The target is hydroxymyristoyl-ACP dehydratase from Enterobacterales: MLPVELNAQQQGATLTLRLHAAADLFWFRGHFPTLPILPGVAQLDWALHYGLSRLAIGKHFSSIENIKFQQPVPPDAELELQLNWQEEKSLLMFSFSLIRGDSAEMASSGKIRLC

The starting design is an 84-residue minibinder: SDEEYLRMFRRLMNLQERLGEQVLREGDVKLGKNLRYMLSFYLYHVSPAVREVEDPGYKREFKELQRRAEKLMSEIDEFLEANN

A model of the two together, with the target as the first chain:
């Protein structure tokens, strides 16, 4: 259900993960065999998983303040997930970027209010 | 396993219902459209789970998740139509 974690670096309240969205993930099954994509709910679920387990420990989802889905995420994509926990504002910020060689293009981003 | 799938679908259903409450409370059309896409995908995967799971208890749970998703999608569709 989760991507393969390739690397993780944490600097204070910022966590940067390099992830591999393996093509055999449940999320890539059965939708459009010629154009499977990672659904937005999976991206939100992954951001919450890593954010709640590694940064905002003991917190819970409250609401979304902003979420954007900008590019489809294909099977076998390499992603960079950047998370930032702003404790004073109770905001978990996330962005997923598609890594392709020497370029990184934003796939999604958002602000999650925790309580 | 069927248990792992059930836990995942239940977690996602709870999340989608929380988003739906926000959409309706705040009148957030953009979030409503995103949620509608999420529910579409959810239903596409939960329907085969209802058919394919052998354990009667798990099958009943997946049927309830399917019903919850359909209800929420109907509510979001009404909201989007009213705010179009």
């Amino acid at each position: 259900m989760l991507p393969v974690e390739l690397n993780a670096q944490q600097q204070g309240a910022t966590l940067t993960l390099r992830l591999h969205a393996a093509a055999d993930l449940f999320w890539f099954r059965g939708h459009f065999p010629t154009l499977p994509i990672l659904p937005g709910v999976a991206q939100l679920d992954w951001a919450l998983h890593y954010g709640l387990s590694r940064l905002a420990i003991g917190k819970h989802f409250s609401s979304i303040e902003n979420i954007k889905f900008q590019q489809p995420v294909p099977p076998d994509a390499e992603l960079e997930l950047q998370l930032n926990w702003q404790e004073e504002k109770s905001l978990l910020m996330f962005s997923f970027s598609l890594i392709r060689g020497d370029s990184a293009e934003m796939a999604s981003s958002g602000k999650i209010r925790l309580c | 396993s069927d248990e792992e799938y059930l836990r995942m679908f239940r977690r996602l259903m709870n999340l989608q219902e929380r988003l739906g409450e926000q959409v309706l409370r705040e009148g957030d059309v953009k979030l409503g459209k995103n949620l509608r896409y999420m529910l579409s995908f959810y239903l596409y995967h939960v329907s085969p789970a209802v058919r394919e799971v052998e354990d009667p208890g798990y099958k009943r749970e997946f049927k309830e998740l399917q019903r919850r998703a359909e209800k929420l999608m109907s509510e979001i569709d009404e909201f989007l139509e009213a705010n179009n």

Two binder helices cover the site. The first runs from target Phe26 and Trp27, past Val41 and Asp45, to the strand bearing Phe61 and Ile64. The second faces target Phe69 and the loops around His31 and Pro39. All structures and binding effects described here are computed, and none has been measured.

## Trial 1: position 5

Binder Tyr5, in the first helix, touches target Met1 and Phe26 and hydrogen-bonds to Arg29. What does removing its hydroxyl with p.Tyr5Phe do?

Predicted binding is about the same, so tyrosine stays. Phenylalanine loses the hydrogen bond but keeps both packing partners, suggesting that the bond adds little.

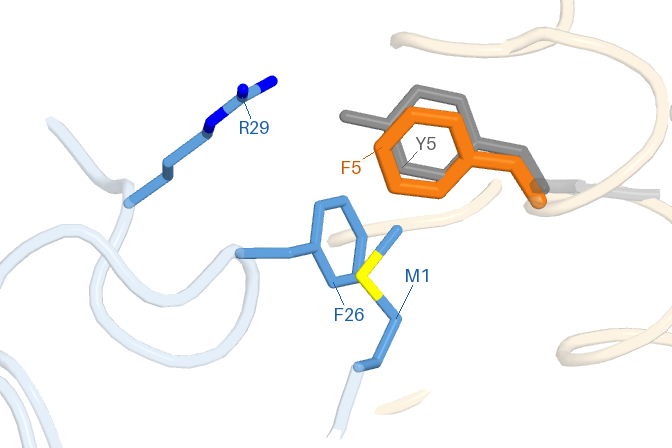
The p.Tyr5Phe change, with the old side chain gray, the new one orange, and target Met1, Phe26 and Arg29 blue. Throughout, dashed lines are the polar contacts of just the one model drawn; the discussion ignores those that don't recur across predictions.

## Trial 2: position 11

Further along the helix, binder Arg11 forms a salt bridge with target Asp45. How does p.Arg11Asn fare?

It is predicted to diminish binding greatly and is set aside. The binder can no longer be placed reliably, probably because short, neutral asparagine cannot replace the charge pair.

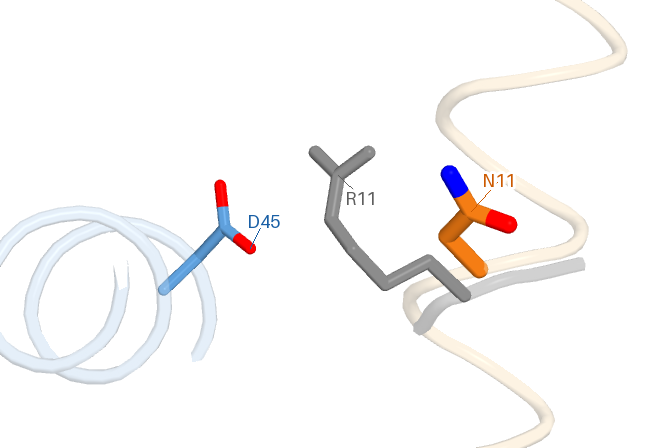
The p.Arg11Asn change beside target Asp45.

## Trial 3: position 48

Binder Pro48, in the second helix, has no consistent contact with the target. What follows from p.Pro48Tyr?

The change is predicted to boost binding, and this design becomes the running best. Tyrosine lies against target Phe26, Arg29 and Gly30, while binder Met8 leaves target Phe26. The larger ring likely covers surface that proline cannot reach.

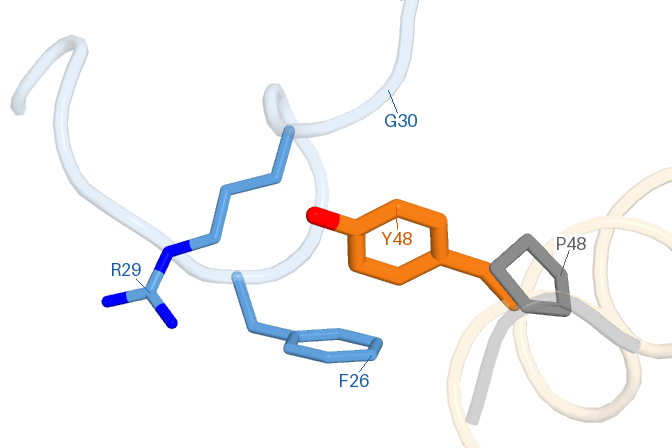
The p.Pro48Tyr change near target Phe26, Arg29 and Gly30, with the old binder overlaid on the new pose.

## Trial 4: position 44

One turn earlier, binder Tyr44 now touches target Phe32 and hydrogen-bonds to the His31 backbone. What is the effect of p.Tyr44Pro?

Proline is predicted to boost binding and joins the running best. It keeps only the Phe32 contact, but binder His45 and Tyr48 gain target Phe32 and His31 respectively, and binder Arg18 bonds to the target Ser62 backbone. Proline often bends helices, and may help this one settle against the loop.

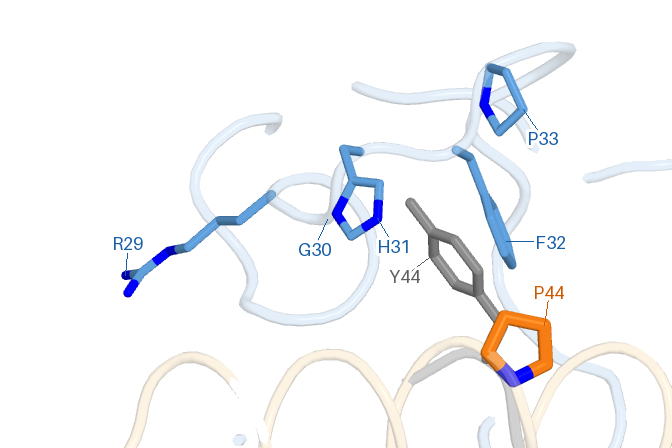
The p.Tyr44Pro change beside the target loop from Arg29 to Pro33.

## Trial 5: positions 15, 18 and 22

In the first helix, binder Leu15 meets target Leu44, Leu48 and Phe61. Binder Arg18 and Gln22 touch target Phe61 and Ser63 and bond to the Ser62 and Ile64 backbones, respectively. What happens with p.Leu15Tyr, p.Arg18Gln and p.Gln22Tyr?

Together they are predicted to diminish binding sharply, and none is kept. The pose shifts: binder Tyr15 bonds to target Asp45 and binder Tyr22 to target Asn66, but both backbone bonds disappear. A poorer fit along the strand is plausible, though no single change can be blamed.

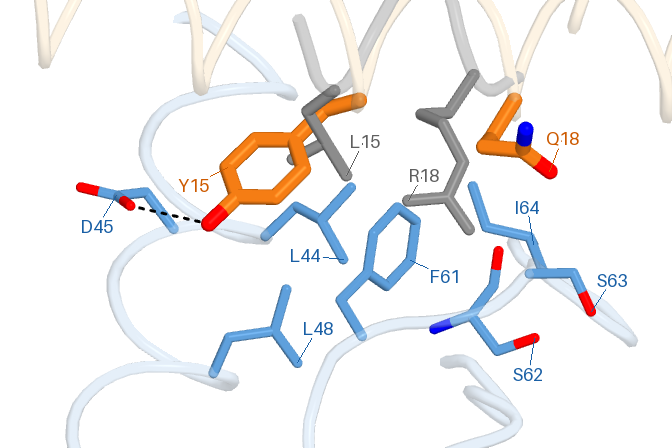
The p.Leu15Tyr and p.Arg18Gln changes among target Leu44, Asp45, Leu48 and Phe61 to Ile64.

## Trial 6: position 37

Binder Tyr37, in the second helix, rests on target Phe69. Where does p.Tyr37Leu leave the design?

Modelled binding hardly moves, and the running best stands. Leucine makes no lasting contact, and binder Arg18 loses its bond to target Ser62, so neither interaction seems essential.

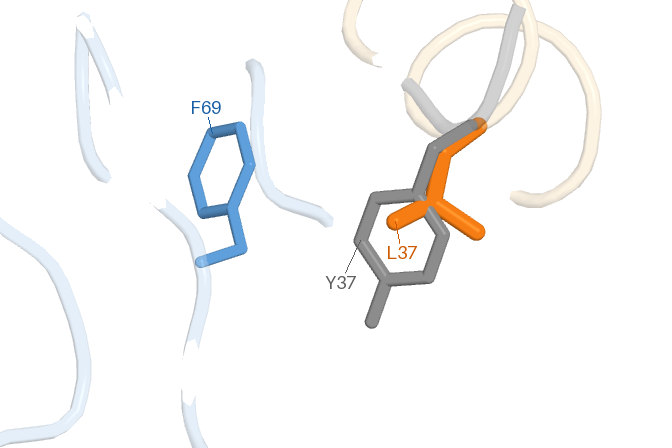
The p.Tyr37Leu change beside target Phe69.

## Trial 7: position 12

Binder Leu12, in the first helix, sits among target Trp27, Val41 and Asp45. What does p.Leu12Ala bring?

Alanine is predicted to diminish binding, so leucine remains. The methyl group still touches Trp27 and Val41 but misses Asp45, and contacts around target Phe26 rearrange. It probably underfills this largely hydrophobic spot.

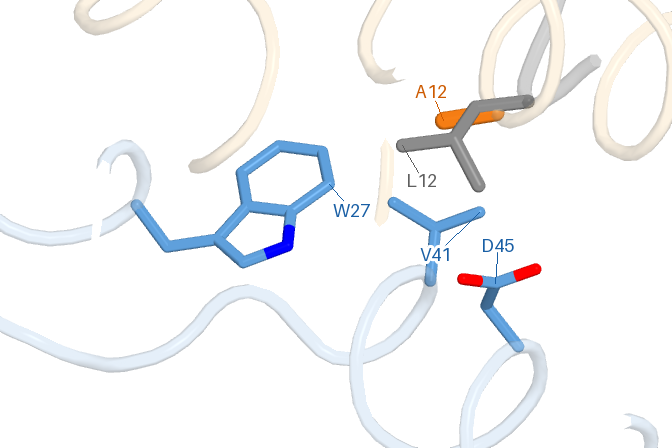
The p.Leu12Ala change among target Trp27, Val41 and Asp45.

## Trial 8: position 8

A turn away, binder Met8 leans on target Trp27. How does p.Met8Val compare?

Predicted binding is essentially unchanged, and methionine stays. Valine touches target Met1 instead, while binder His45 leaves target Phe26. This position appears to tolerate a smaller nonpolar side chain.

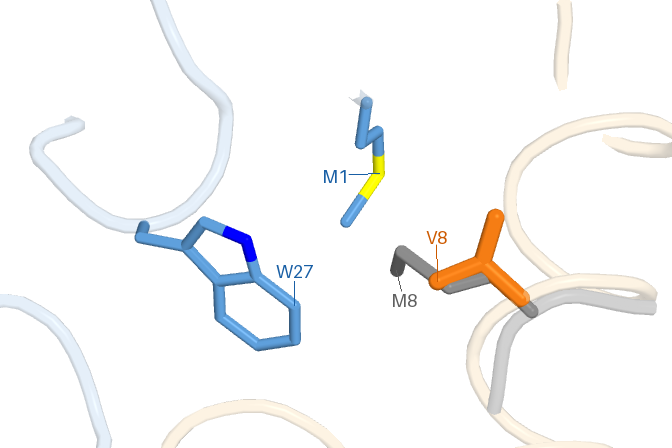
The p.Met8Val change near target Met1 and Trp27.

## Trial 9: position 9

Next door, binder Phe9 lies against target Phe26 and Trp27. What comes of p.Phe9Asp?

The change is predicted to diminish binding and is dropped. Aspartate only grazes the two rings, and binder Arg18 and His45 also lose contacts. A short, charged group is likely a poor partner for this aromatic patch.

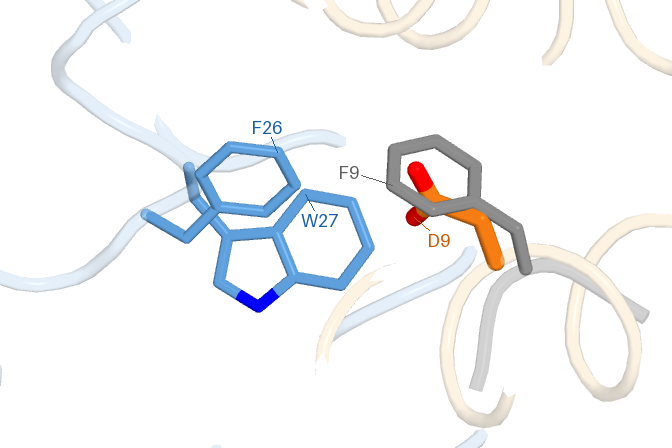
The p.Phe9Asp change beside target Phe26 and Trp27.

## Trial 10: positions 12, 18 and 38

Binder Leu12 touches target Trp27, Val41 and Asp45, and binder Arg18 meets target Phe61 and Ser62. From the second helix, binder Met38 covers target Gly40, Val41 and Phe69. How do p.Leu12Phe, p.Arg18His and p.Met38Val fare together?

The set is predicted to diminish binding severely and is discarded. No dependable pose emerges, so contacts cannot explain the result. Reshaping two side chains that share target Val41 may spoil the fit.

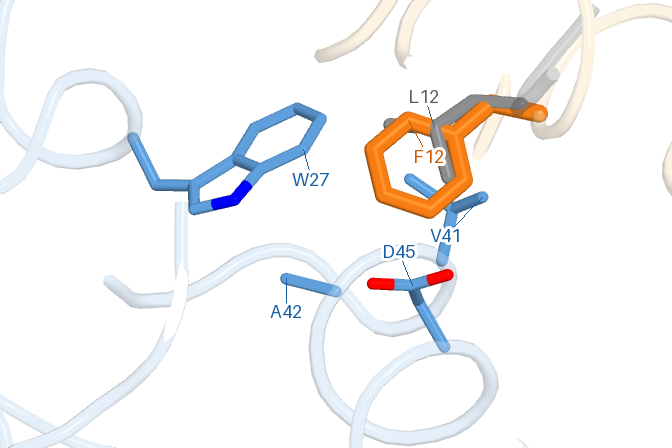
The p.Leu12Phe change among target Trp27, Val41, Ala42 and Asp45.

## Trial 11: position 11

Binder Arg11 pairs with target Asp45. What if p.Arg11Met puts a long, uncharged side chain there?

Methionine is predicted to diminish binding greatly, so arginine stays. As with asparagine, the binder's placement becomes uncertain, suggesting that length cannot stand in for charge.

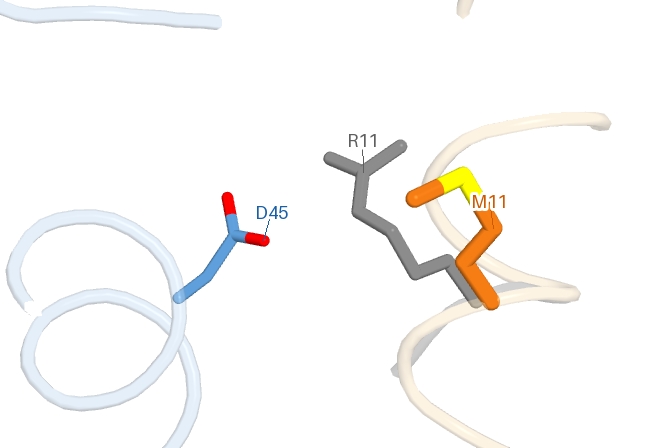
The p.Arg11Met change beside target Asp45.

## Trial 12: position 11

With p.Arg11Glu, the binder's partner for target Asp45 switches from positive to negative. How does the design respond?

Reversing the charge is predicted to diminish binding steeply, leaving the running best in place. Glutamate finds no stable contact and is probably repelled by Asp45. All three replacements point to the salt bridge as an anchor.

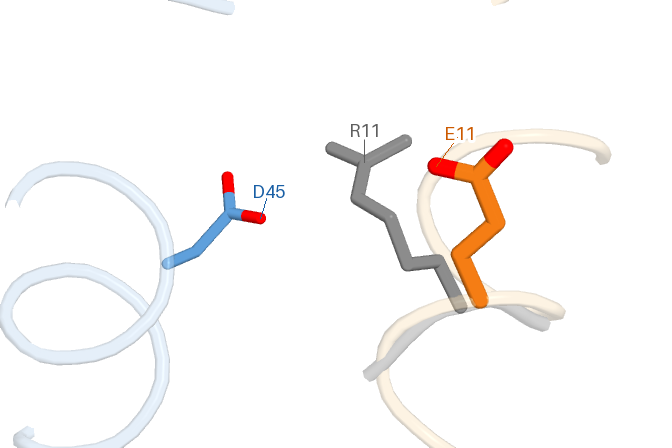
The p.Arg11Glu change beside target Asp45.

## Trial 13: position 44

Binder Pro44 touches target Phe32. What does p.Pro44Leu do?

Leucine is predicted to diminish binding, and proline is retained. Both touch Phe32, so the contacts leave the difference unexplained. Proline's edge over tyrosine and leucine may come from its compactness or its effect on the backbone.

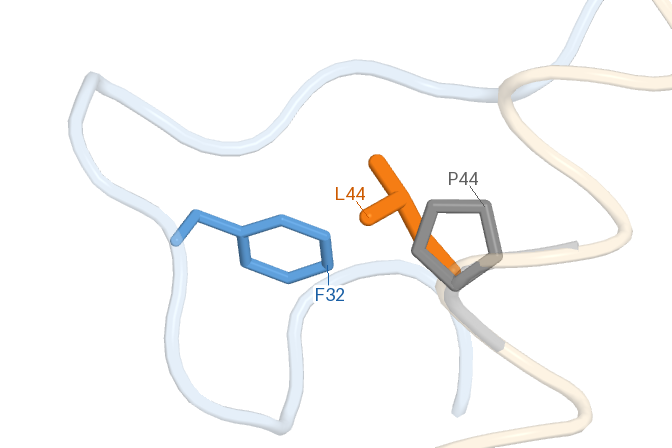
The p.Pro44Leu change beside target Phe32.

## Trial 14: positions 19, 34 and 41

Binder Leu19, in the first helix, touches target Phe61 and Ile64. In the second, binder Asn34 meets target Ile67 and Phe69 and bonds to the Ile67 backbone, while binder Phe41 rests on target Ile37 and Pro39. What results from p.Leu19Ile, p.Asn34Val and p.Phe41Glu?

The combination is predicted to boost binding, and all three enter the running best. Isoleucine keeps target Ile64, and valine keeps Ile67 and Phe69 without the bond. Glutamate stays on target Pro39 and hydrogen-bonds to the Gly40 backbone. Backbone amides near the start of a helix often suit a carboxylate, which may help here, but the changes are not tested separately.

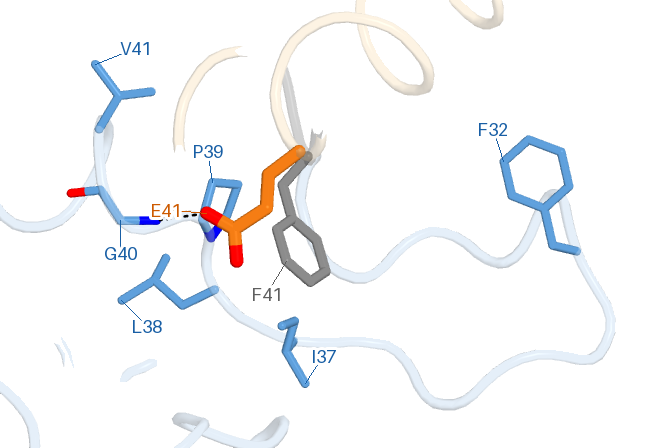
The p.Phe41Glu change near target Phe32 and Ile37 to Val41.

## Trial 15: positions 9, 22 and 41

Binder Phe9 touches target Phe26 and Trp27. Binder Gln22 and Glu41 meet target Ser63 and Pro39 and bond to the Ile64 and Gly40 backbones, respectively. What about p.Phe9Met, p.Gln22Trp and p.Glu41Phe?

These changes are predicted to diminish binding strongly and are not kept. Methionine touches only target Trp27, tryptophan only Ser63, and phenylalanine only Ile37. Losing both backbone bonds and some aromatic packing probably contributes, in unknown shares.

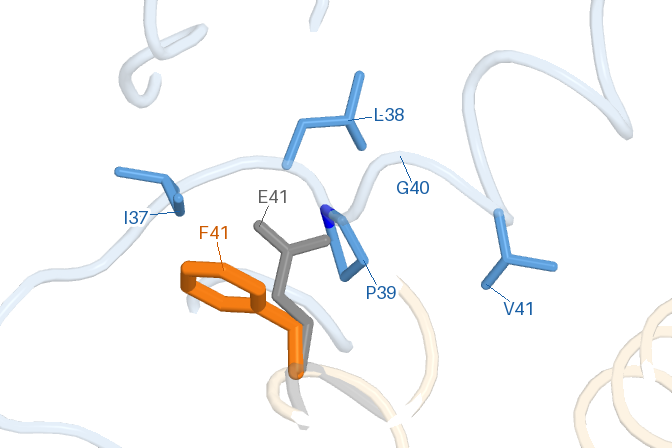
The p.Glu41Phe change beside target Ile37 to Val41.

## Trial 16: positions 9, 16 and 48

Binder Phe9 and Tyr48 share target Phe26, with the former also on Trp27, and binder Gln16 touches target Val41 from the first helix. Where do p.Phe9His, p.Gln16Trp and p.Tyr48Ser lead?

The running best stands, as the trio is predicted to diminish binding greatly. Tryptophan keeps target Val41, but histidine merely brushes Phe26 and serine has no regular partner. Uncovering the aromatic patch is a likely cause, though tryptophan's bulk could also matter.

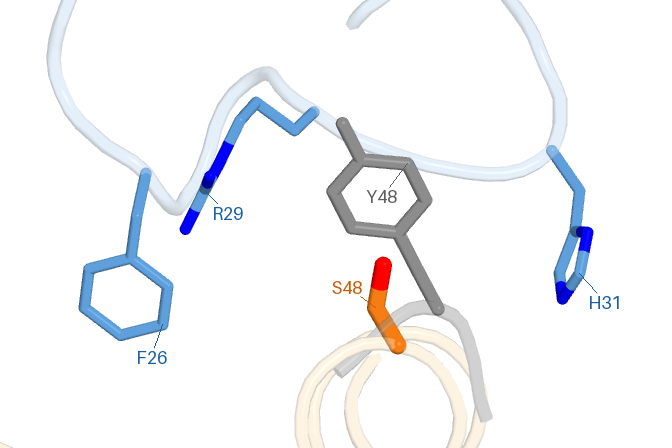
The p.Tyr48Ser change near target Phe26, Arg29 and His31.

## Trial 17: position 45

Binder His45, in the second helix, touches target Trp27. How does p.His45Tyr perform?

Computed binding stays about level, so histidine remains. Tyrosine adds packing with target Phe26, Phe32 and Pro39 and bonds to the Trp27 and Ile37 backbones. These contacts do not explain the flat result; the cost of stripping water from polar groups may offset them.

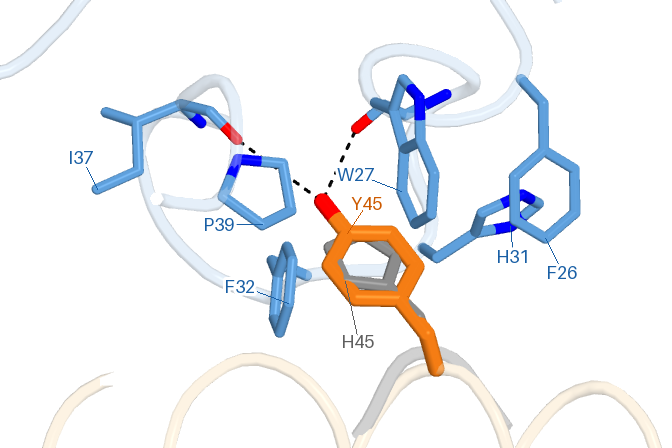
The p.His45Tyr change among target Phe26, Trp27, Phe32, Ile37 and Pro39.

## Trial 18: positions 38, 48 and 51

Along the second helix, binder Met38 covers target Gly40, Val41 and Phe69, binder Tyr48 touches target Phe26, and binder Arg51 skims target Phe32. What do p.Met38Phe, p.Tyr48Phe and p.Arg51Glu yield?

They make little difference to predicted binding and are not carried forward. Binder Phe38 adds target Leu44, binder Phe48 adds target Arg29 and Gly30, and glutamate has no persistent contact. Binder Val34 and Tyr37 both leave target Phe69, so gains and losses may cancel.

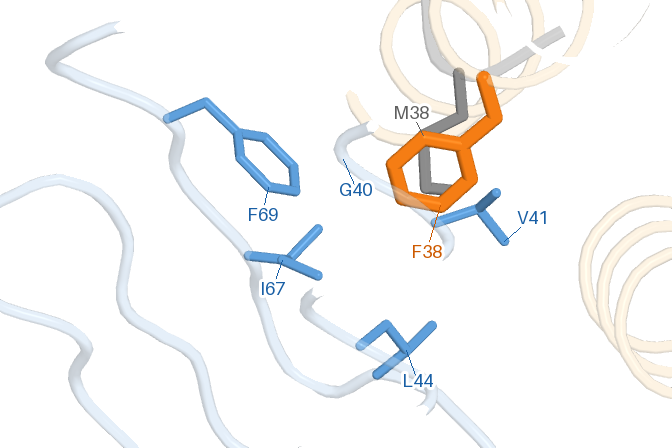
The p.Met38Phe change among target Gly40, Val41, Leu44, Ile67 and Phe69.

## Trial 19: positions 15, 44 and 48

Binder Leu15 meets target Leu44, Leu48 and Phe61, while binder Pro44 and Tyr48 touch target Phe32 and Phe26 respectively. What is the effect of p.Leu15Phe, p.Pro44Ile and p.Tyr48Lys?

This variant is predicted to diminish binding and is set aside. Phenylalanine trades target Leu44 for Asp45, and isoleucine loses Phe32, although lysine touches Phe26 and Arg29 and bonds to the latter's backbone. Losing proline may contribute, as in trial 13, but its effect is not isolated here.

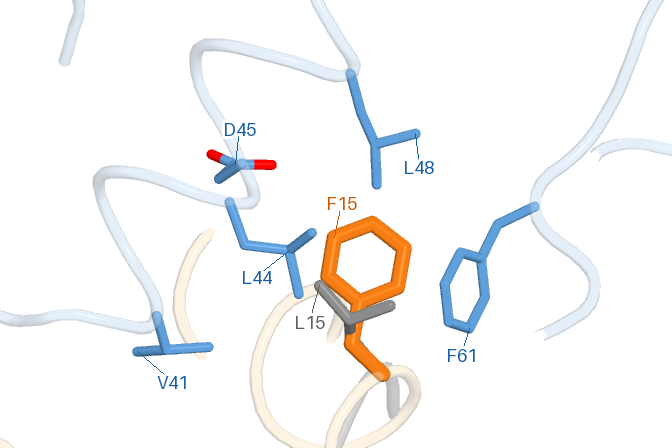
The p.Leu15Phe change among target Val41, Leu44, Asp45, Leu48 and Phe61.

## What the target wants

The overall best is the design from trial 14: SDEEYLRMFRRLMNLQERIGEQVLREGDVKLGKVLRYMLSEYLPHVSYAVREVEDPGYKREFKELQRRAEKLMSEIDEFLEANN

It carries p.Leu19Ile, p.Asn34Val, p.Phe41Glu, p.Tyr44Pro and p.Pro48Tyr. Together these are predicted to boost binding greatly over the start, with a confidently modelled interface.

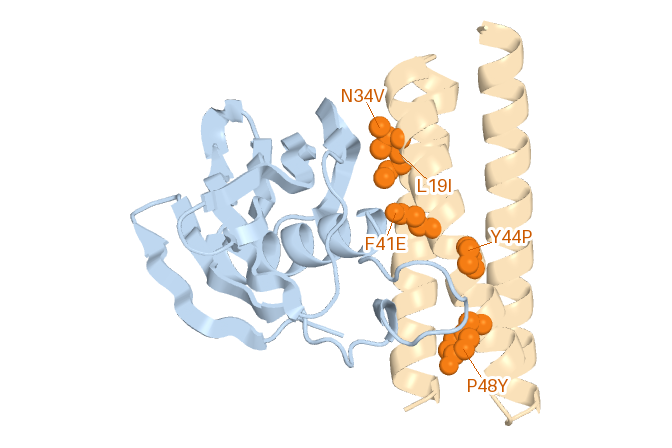
The final complex, with the target pale blue, the binder pale orange, and side chains that differ from the start as orange spheres.

On the binder's first helix, the predictions favor arginine at position 11 opposite target Asp45, flanked by hydrophobic packing. That means phenylalanine at 9 for target Phe26 and Trp27, leucine at 12 for Trp27 and Val41, and probably leucine at 15 for Leu44, Leu48 and Phe61. On the second helix, they favor proline at 44 and an aromatic ring at 48 beside target Phe26.

Support for binder Ile19 and Val34, and for the backbone bonds made by binder Gln22 and Glu41, comes only from combined changes. Binder positions 5, 8, 37 and 45 tolerate the substitutions tried, and extra contacts alone need not improve predicted binding. The predictions argue against a neutral or acidic residue at 11, a carboxylate at 9, a very small side chain at 12, and tyrosine or leucine in place of proline at 44.